Student: How does a binder grip a site where oily leucines and phenylalanines lie among acidic side chains? The target is a beta-lactamase-inhibitor-like PepSY-like domain-containing protein from a Bacteroidales bacterium, and the design is an 89-residue minibinder.

Target sequence: MKKLFSIILLAVCLLVGSQTSDARQLSRQDIPEFVKAFNQQLPQSVGNGMKLQKVELANGGSVFQCVFSLDPSVLGTTSGELISEFSKLSREDRKELFGAEINELRALVPIPVKILISFPDGKSFVVKTDDL

Starting binder: SKREIFRALFKIGEKYFRPQVSLARIKVEVFLIVKEYEALKASGHYTREQLEDLKRRLRRLKAELEGMPDFEGIKKFAKEIQELIDAIQ

Modelled complex:
């Protein structure tokens, strides 16, 4: 009885989960383990001048932070100019540039997700994501 | 020069940032699938259909990686996903 009920309940949860993204979130308890495992494979480049440097729990463990690095010289510009232009982006611009991908990631993580872009000169910029 | 910086931002978004965020998402999804597999094995109460569902999800993620810009690190990760698929039983 209990074993059969548990199997039926699990199957129902899997069916519901396959129809909704909420059923497949990281548990809060699993986040530190994920961060440790993920960072073992980092940094990882996907293109010239940009790398995923690390993932971390920031702000006392309340924020899931993805840290990217970007070398602005590859794009013929400076960190200061990029920060200036990033800070001017409207919500619609940010949504077009990376909104779908950020929202797919946020759907899997039960705490706020923060995106940080770092530069070789030590400057950094937080990509505003909370309104996407 | 403002035009050039604007174009650089859109090139960054399309060519570099989007694939990197998708890669982070795929790594989270693989981790979740492994945790689900471990939970099923530990329970002792799982079906062939449940295991095939996990493998199907991993195959989809592998296909997404193979469609991304060609980076050597992504090829290694795609191979690791295949090893997970082969190990699920």
């Amino acid at each position: 009885m209990k074993k059969l009920f548990s199997i039926i309940l699990l199957a129902v949860c899997l069916l519901v989960g396959s129809q909704t993204s909420d059923a497949r979130q990281l548990s809060r308890q699993d986040i530190p383990e994920f961060v440790k495992a993920f960072n073992q494979q980092l940094p990882q480049s996907v293109g010239n001048g940009m790398k995923l440097q690390k993932v971390e729990l920031a702000n006392g463990g309340s924020v899931f932070q993805c840290v990217f690095s970007l070398d602005p010289s590859v794009l013929g510009t400076t960190s200061g100019e990029l920060i200036s232009e990033f800070s001017k982006l409207s919500r619609e611009d940010r949504k077009e540039l990376f909104g779908a991908e950020i929202n797919e990631l946020r759907a899997l993580v039960p705490i706020p997700v923060k995106i940080l872009i770092s530069f070789p000169d030590g400057k950094s910029f937080v990509v505003k994501t909370d309104d996407l | 020069s403002k035009r050039e910086i604007f174009r650089a931002l859109f090139k960054i978004g399309e060519k570099y940032f989007r694939p990197q965020v998708s890669l982070a998402r795929i790594k989270v999804e693989v981790f979740l699938i492994v945790k689900e597999y471990e939970a099923l094995k530990a329970s002792g109460h799982y079906t062939r259909e449940q295991l095939e569902d996990l493998k199907r999800r991993l195959r989809r993620l592998k296909a997404e990686l193979e469609g991304m810009p060609d980076f050597e690190g992504i090829k290694k990760f795609a191979k690791e996903i295949q090893e997970l698929i082969d190990a699920i039983q």

Tutor: It has to cover nonpolar surface without cutting charged groups off from water or a partner. This design lays its long first helix across the site. All structures and binding effects here are a model's plausible guesses, not measurements.

Student: The first trial is F17L. In that helix, the binder's Phe17 rests against the target's Met50, Phe68, Phe98 and Ile115. What does leucine do?

Tutor: Predicted binding is about the same, so the starting design remains the running best. Leu17 keeps those partners except Ile115, and the binder shifts, gaining some contacts and losing others. A smaller nonpolar side chain apparently suffices.

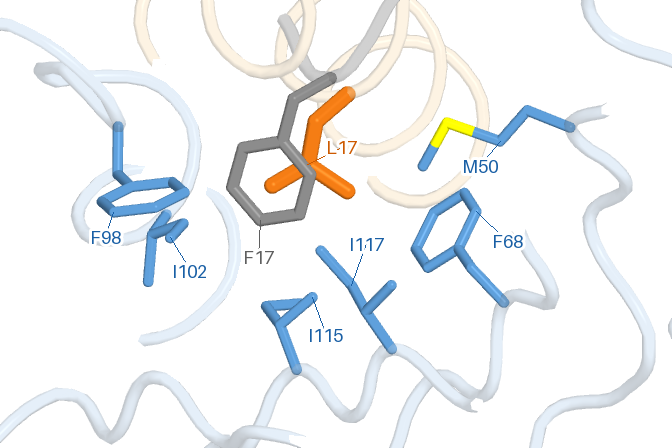
F17L near Met50, Phe68, Phe98 and Ile115, with the old side chain gray, the new one orange and target residues blue. Throughout, dashed lines are the polar contacts of just the one model drawn; the text follows the consensus of the predictions, so the two can differ.

Student: Next door, the binder's Arg18 hydrogen-bonds to the target backbone at Glu96 and Leu97 and lies against Leu97 and Glu101. What about R18M?

Tutor: That variant is predicted to bind more weakly and is dropped. Met18 touches only Glu101. Methionine is long but has neither charge nor hydrogen-bond donors in its side chain, so it probably suits this acidic patch less well.

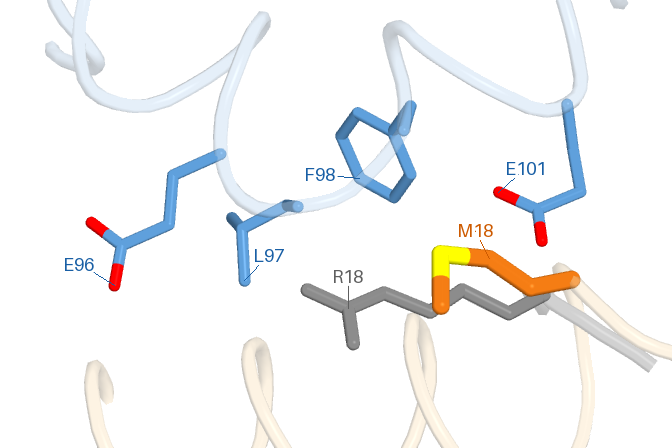
R18M beside target Glu96, Leu97, Phe98 and Glu101.

Student: E72P falls in the loop before the binder's third helix, where Glu72 has no steady contact with the target.

Tutor: With proline, the design is predicted to bind more tightly and becomes the running best. The Pro72 backbone hydrogen-bonds to target Gln44, and binder Tyr16 gains target Val46, although binder Arg18 and Gln20 each give up a bond to the target backbone. Proline restricts a chain's motion, which may hold the loop in a useful shape.

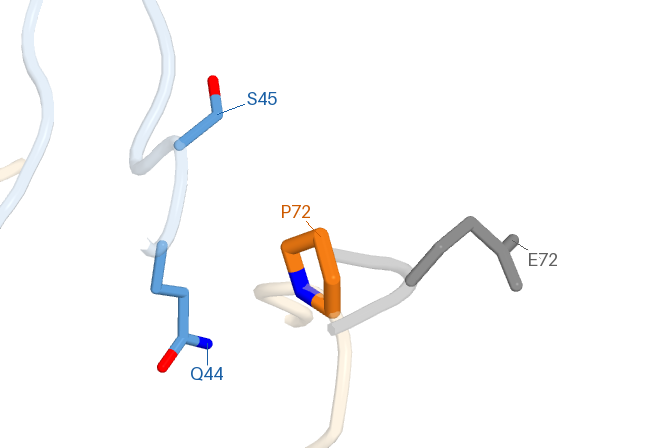
E72P with target Gln44 and Ser45.

Student: Back in the first helix, Ala24 sits against the target's Phe38. How does A24Q fare?

Tutor: It is expected to bind more weakly, so alanine stays. Gln24 reaches target Leu105 as well as Phe38, but the bond between binder Pro72 and target Gln44 disappears. A larger, polar group likely fits poorly in this oily spot, despite touching more.

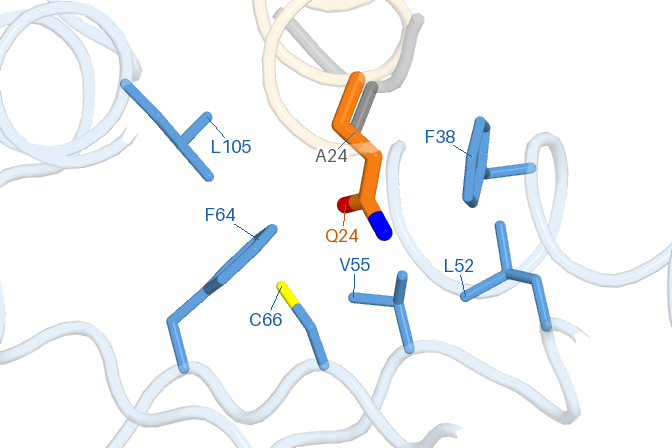
A24Q among target Phe38, Leu52, Phe64 and Leu105.

Student: At the start of that helix, Lys2 lies near another positive charge, the target's Lys88. What happens with K2P?

Tutor: The prediction is that it binds more weakly, and Lys2 is kept. Pro2 only grazes target Glu85, while binder Phe6 gains target Asp93 and binder Arg18 loses target Phe98. These contacts offer no clear explanation, but removing a like charge evidently guarantees nothing.

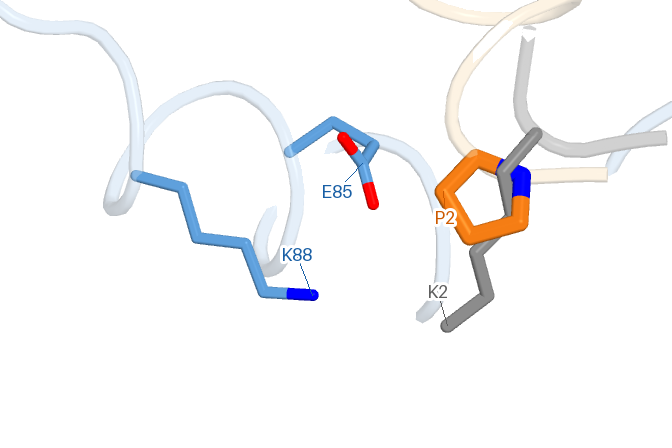
K2P near target Glu85 and Lys88.

Student: Toward the helix's other end, Phe31 covers the target's Leu26, Asp30 and Phe34. F31H exchanges one ring for another.

Tutor: This one is predicted to bind far more weakly and is discarded. The binder shifts, leaving His31 against only Glu33, and binder Val28, Gln20 and Arg18 all lose nonpolar partners. The smaller, more polar ring probably cannot anchor the helix on target Leu26 and Phe34.

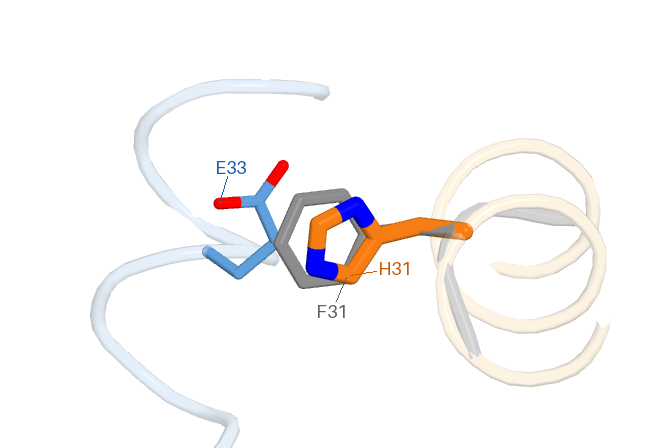
F31H with target Glu33, the old binder laid onto the new pose.

Student: And E80Q, in the third helix, where Glu80 has no lasting target contact?

Tutor: Predicted binding hardly changes, and the running best stands. Gln80 finds no steady partner either, so this charge seems to matter little.

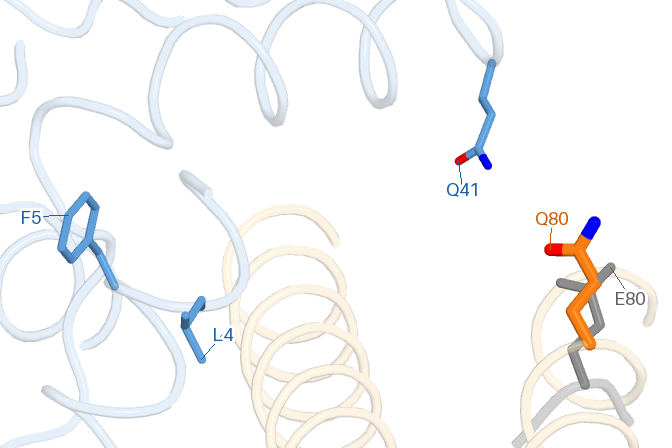
E80Q with target Leu4, Phe5 and Gln41.

Student: Now A8L+F10M+K27N, all in the first helix. Ala8 brushes target Leu75, and Phe10 lies on target Asp93, Glu96 and Leu97. Lys27 rests on target Phe34 and Phe38 and hydrogen-bonds to Gln41.

Tutor: Together they are predicted to bind more tightly, and all three enter the running best. Leu8 settles onto Leu75, Met10 keeps Glu96 and Leu97, and Asn27 preserves the lysine's contacts, hydrogen bond included. Binder Gln20 also gains target Leu52. Fuller nonpolar packing or less charge beside the target's rings could help, but no single mutation can take the credit.

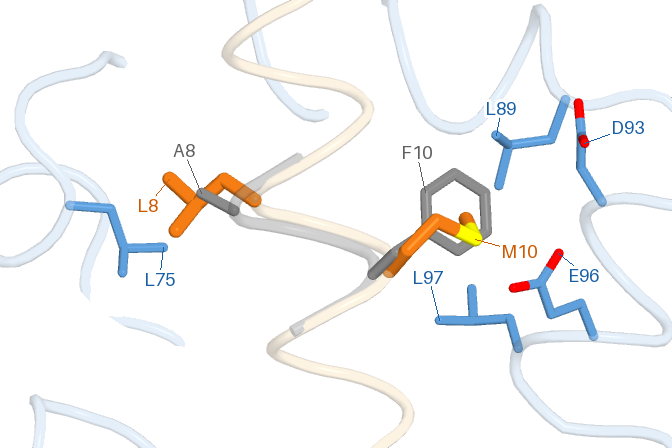
F10M and A8L with target Leu75, Asp93, Glu96 and Leu97.

Student: M10F+N27F+E29Q revisits Met10 and Asn27, with the contacts you just described, and changes nearby Glu29, which touches target Leu108.

Tutor: The combination is predicted to bind more weakly, and none of it is kept. Phe10 and Gln29 retain their predecessors' partners. Phe27 spreads onto target Leu4 and Ala37 but cannot make the hydrogen bond to Gln41, and binder Leu9 loses target Leu82. The missing bond is a plausible cause, though this trial cannot separate the mutations.

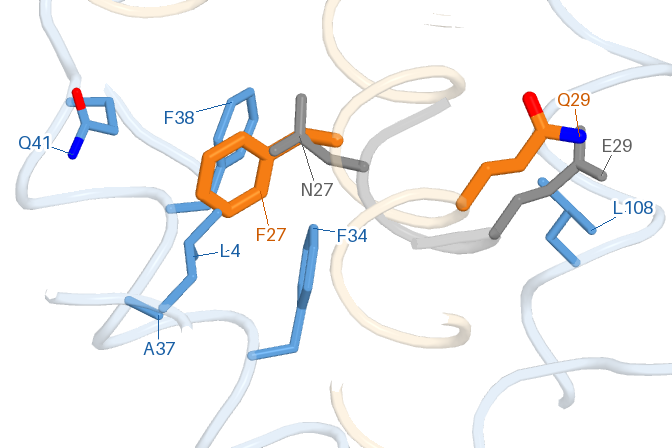
N27F and E29Q with target Phe34, Phe38, Gln41 and Leu108.

Student: In the same stretch, binder Val28 nestles among the target's Leu26, Phe34 and Leu108. What does V28E do?

Tutor: It is predicted to bind far more weakly, so valine stays. No reliable bound arrangement emerges, which leaves the new contacts unknown. Presumably a carboxylate would shed its water among those oily side chains with nothing to pair with.

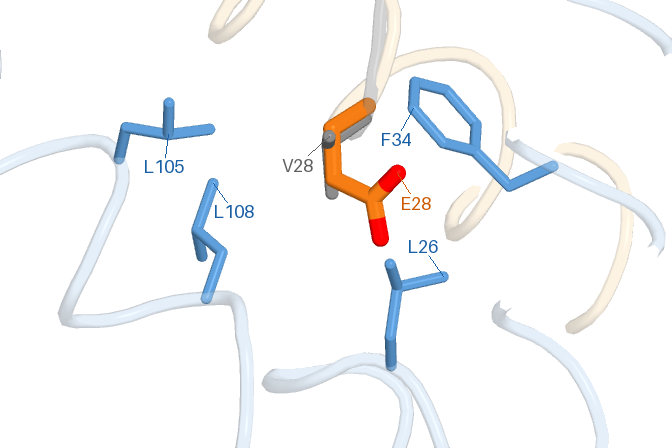
V28E laid onto the earlier design's pose, with target Leu26, Phe34, Leu105 and Leu108.

Student: Early in the first helix, Phe6 leans on target Leu89 and Asp93. What about F6L?

Tutor: There is no appreciable change in predicted binding, and Phe6 remains. Leu6 scarcely reaches either partner, while binder Met10 picks up Asp93 and binder Leu9 loses target Glu85. The ring's contacts seem dispensable.

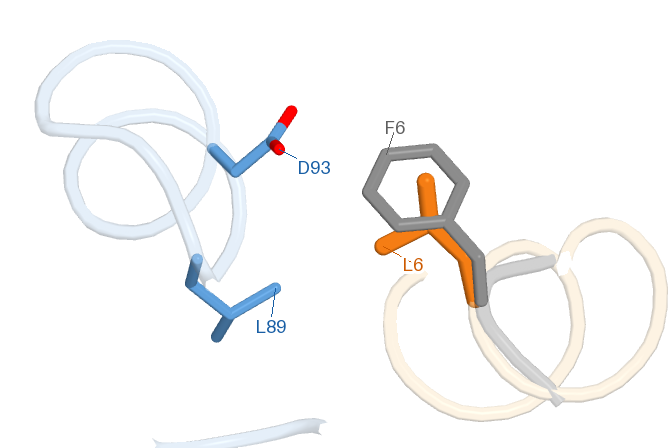
F6L beside target Leu89 and Asp93.

Student: L23F goes from leucine to phenylalanine midway along the helix, where Leu23 touches the target's Gln44.

Tutor: The resulting design is predicted to bind more tightly and takes over as the running best. Phe23 keeps Gln44 and adds target Phe38, while binder Phe77 comes against target Gln41. The larger ring likely spans a gap to an aromatic neighbor that leucine cannot reach.

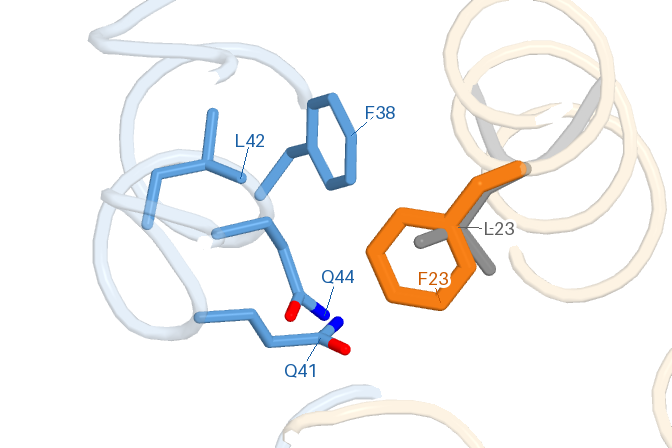
L23F among target Phe38, Gln41, Leu42 and Gln44.

Student: What about E29Q alone? Binder Glu29 still rests on target Leu108.

Tutor: Predicted binding is roughly level, so it is not adopted. The binder shifts, and Gln29 instead meets target Asp22 and hydrogen-bonds to the backbone of target Arg24, while contacts are traded around binder Leu9. This hints that the other mutations account for the outcome of M10F+N27F+E29Q, though the background now differs.

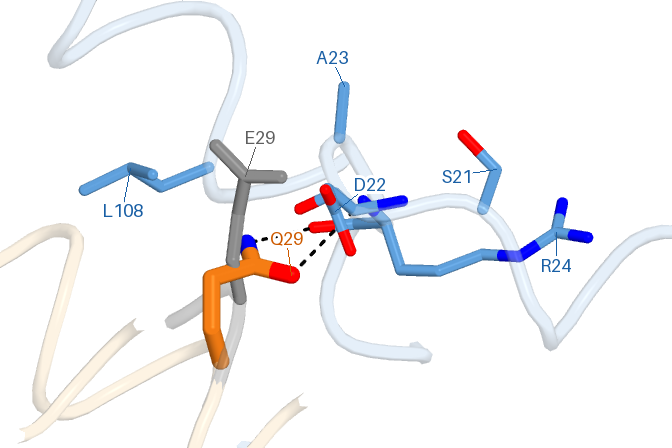
E29Q with target Asp22, Arg24 and Leu108.

Student: F6L comes up again, now with Phe23 in the binder. Phe6 still lies on target Leu89 and Asp93.

Tutor: Again the prediction barely moves, and the running best is unchanged. Leu6 only skims both residues, binder Met10 gains Asp93, and binder Leu9 and Phe17 lose target Glu85 and Phe86, respectively. The position appears tolerant in both backgrounds.

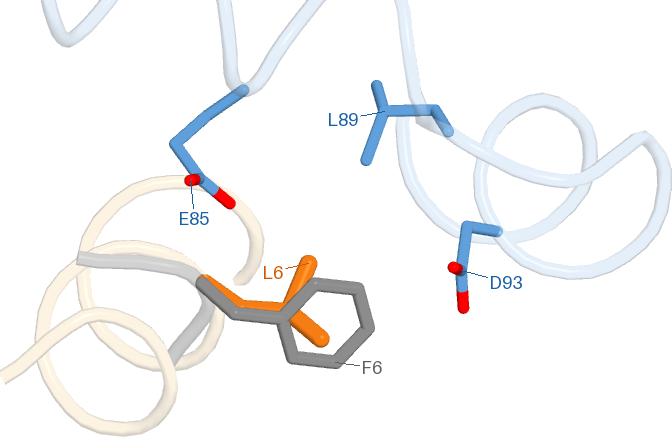
F6L near target Glu85, Leu89 and Asp93.

Student: And E80Q in this background, where binder Glu80 still lacks a steady partner?

Tutor: It is expected to bind about as tightly as the running best, which stays. Gln80 now touches target Leu4, a peripheral contact that seems to add little.

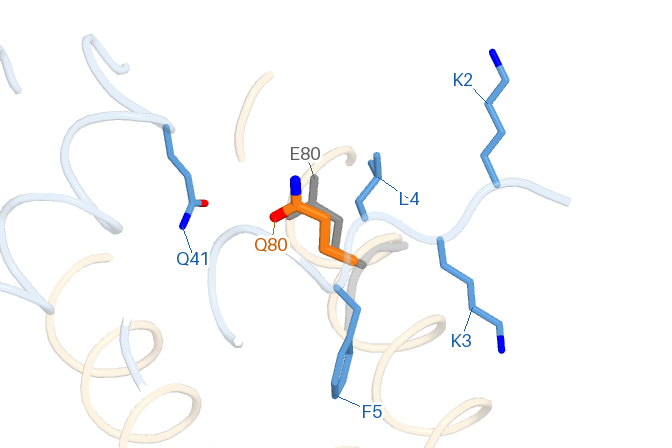
E80Q with target Lys3, Leu4, Phe5 and Gln41.

Student: Also in the third helix, Phe77 lies against target Gln41. What follows from F77S?

Tutor: Predicted binding holds steady, and Phe77 is retained. Ser77 hydrogen-bonds to Gln41, perhaps making up for the lost ring contact.

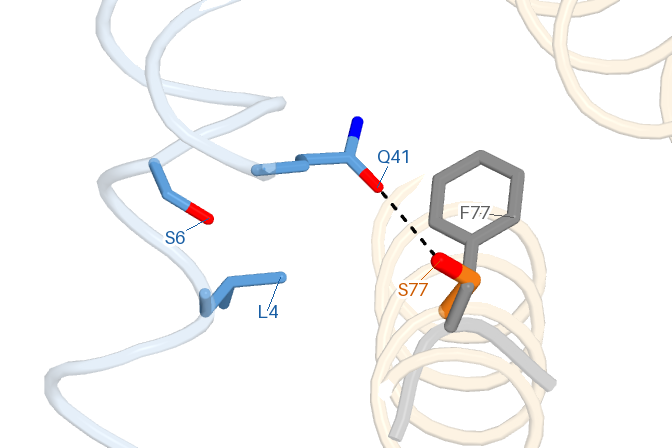
F77S with target Leu4, Ser6 and Gln41.

Student: I5V shortens a side chain early in the first helix, where Ile5 touches target Glu81 and Glu85.

Tutor: It makes little difference to predicted binding and is not carried forward. Val5 keeps Glu85 and loses Glu81, suggesting that this contact with an acidic residue contributes little.

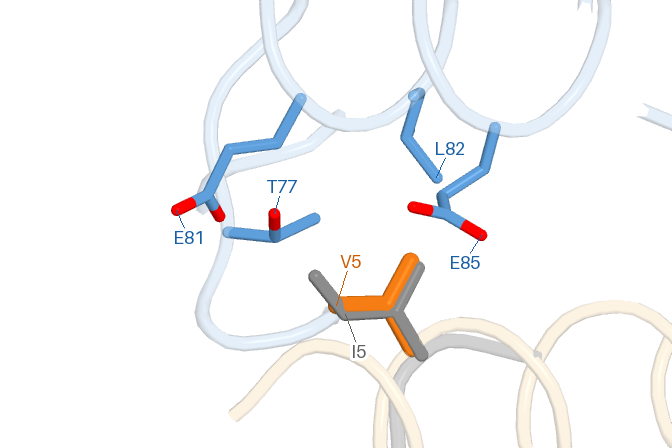
I5V among target Thr77, Glu81, Leu82 and Glu85.

Student: Which design comes out best overall?

Tutor: The one carrying A8L+F10M+L23F+K27N+E72P. It is predicted to bind far more tightly than the start, and its modelled interface is a confident one.

Final binder: SKREIFRLLMKIGEKYFRPQVSFARINVEVFLIVKEYEALKASGHYTREQLEDLKRRLRRLKAELEGMPDFPGIKKFAKEIQELIDAIQ

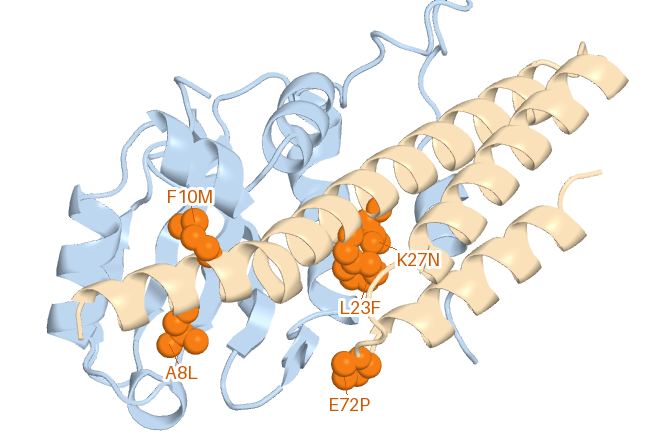
The whole final complex, with the target pale blue, the binder pale orange and side chains that differ from the start as orange spheres.

Student: So what does this target want from a binder?

Tutor: The predictions favor a helix with nonpolar anchors, above all binder Val28 and Phe31 on the patch around target Leu26 and Phe34. Beside target Phe38, they favor an aromatic ring at binder position 23 and a small alanine at 24. Binder position 17 sits among the target's aromatic residues and accepts phenylalanine or leucine.

For polar contacts, they favor binder Arg18, which pairs with target Glu101 in the final design, and probably a side chain at 27 that can hydrogen-bond to target Gln41. Binder Arg25 and Lys35 also form salt bridges, though neither is tested. Proline is favored at 72 in the binder's loop, and Leu8, Met10 and Asn27 are supported as a group. Binder positions 5, 6, 29, 77 and 80 tolerate the substitutions tried.

The predictions argue against charged or polar groups at the nonpolar anchors, glutamine at 24, methionine at 18 and proline at 2. Touching more of this target is not enough: the favored side chains match the chemistry of the surface they cover.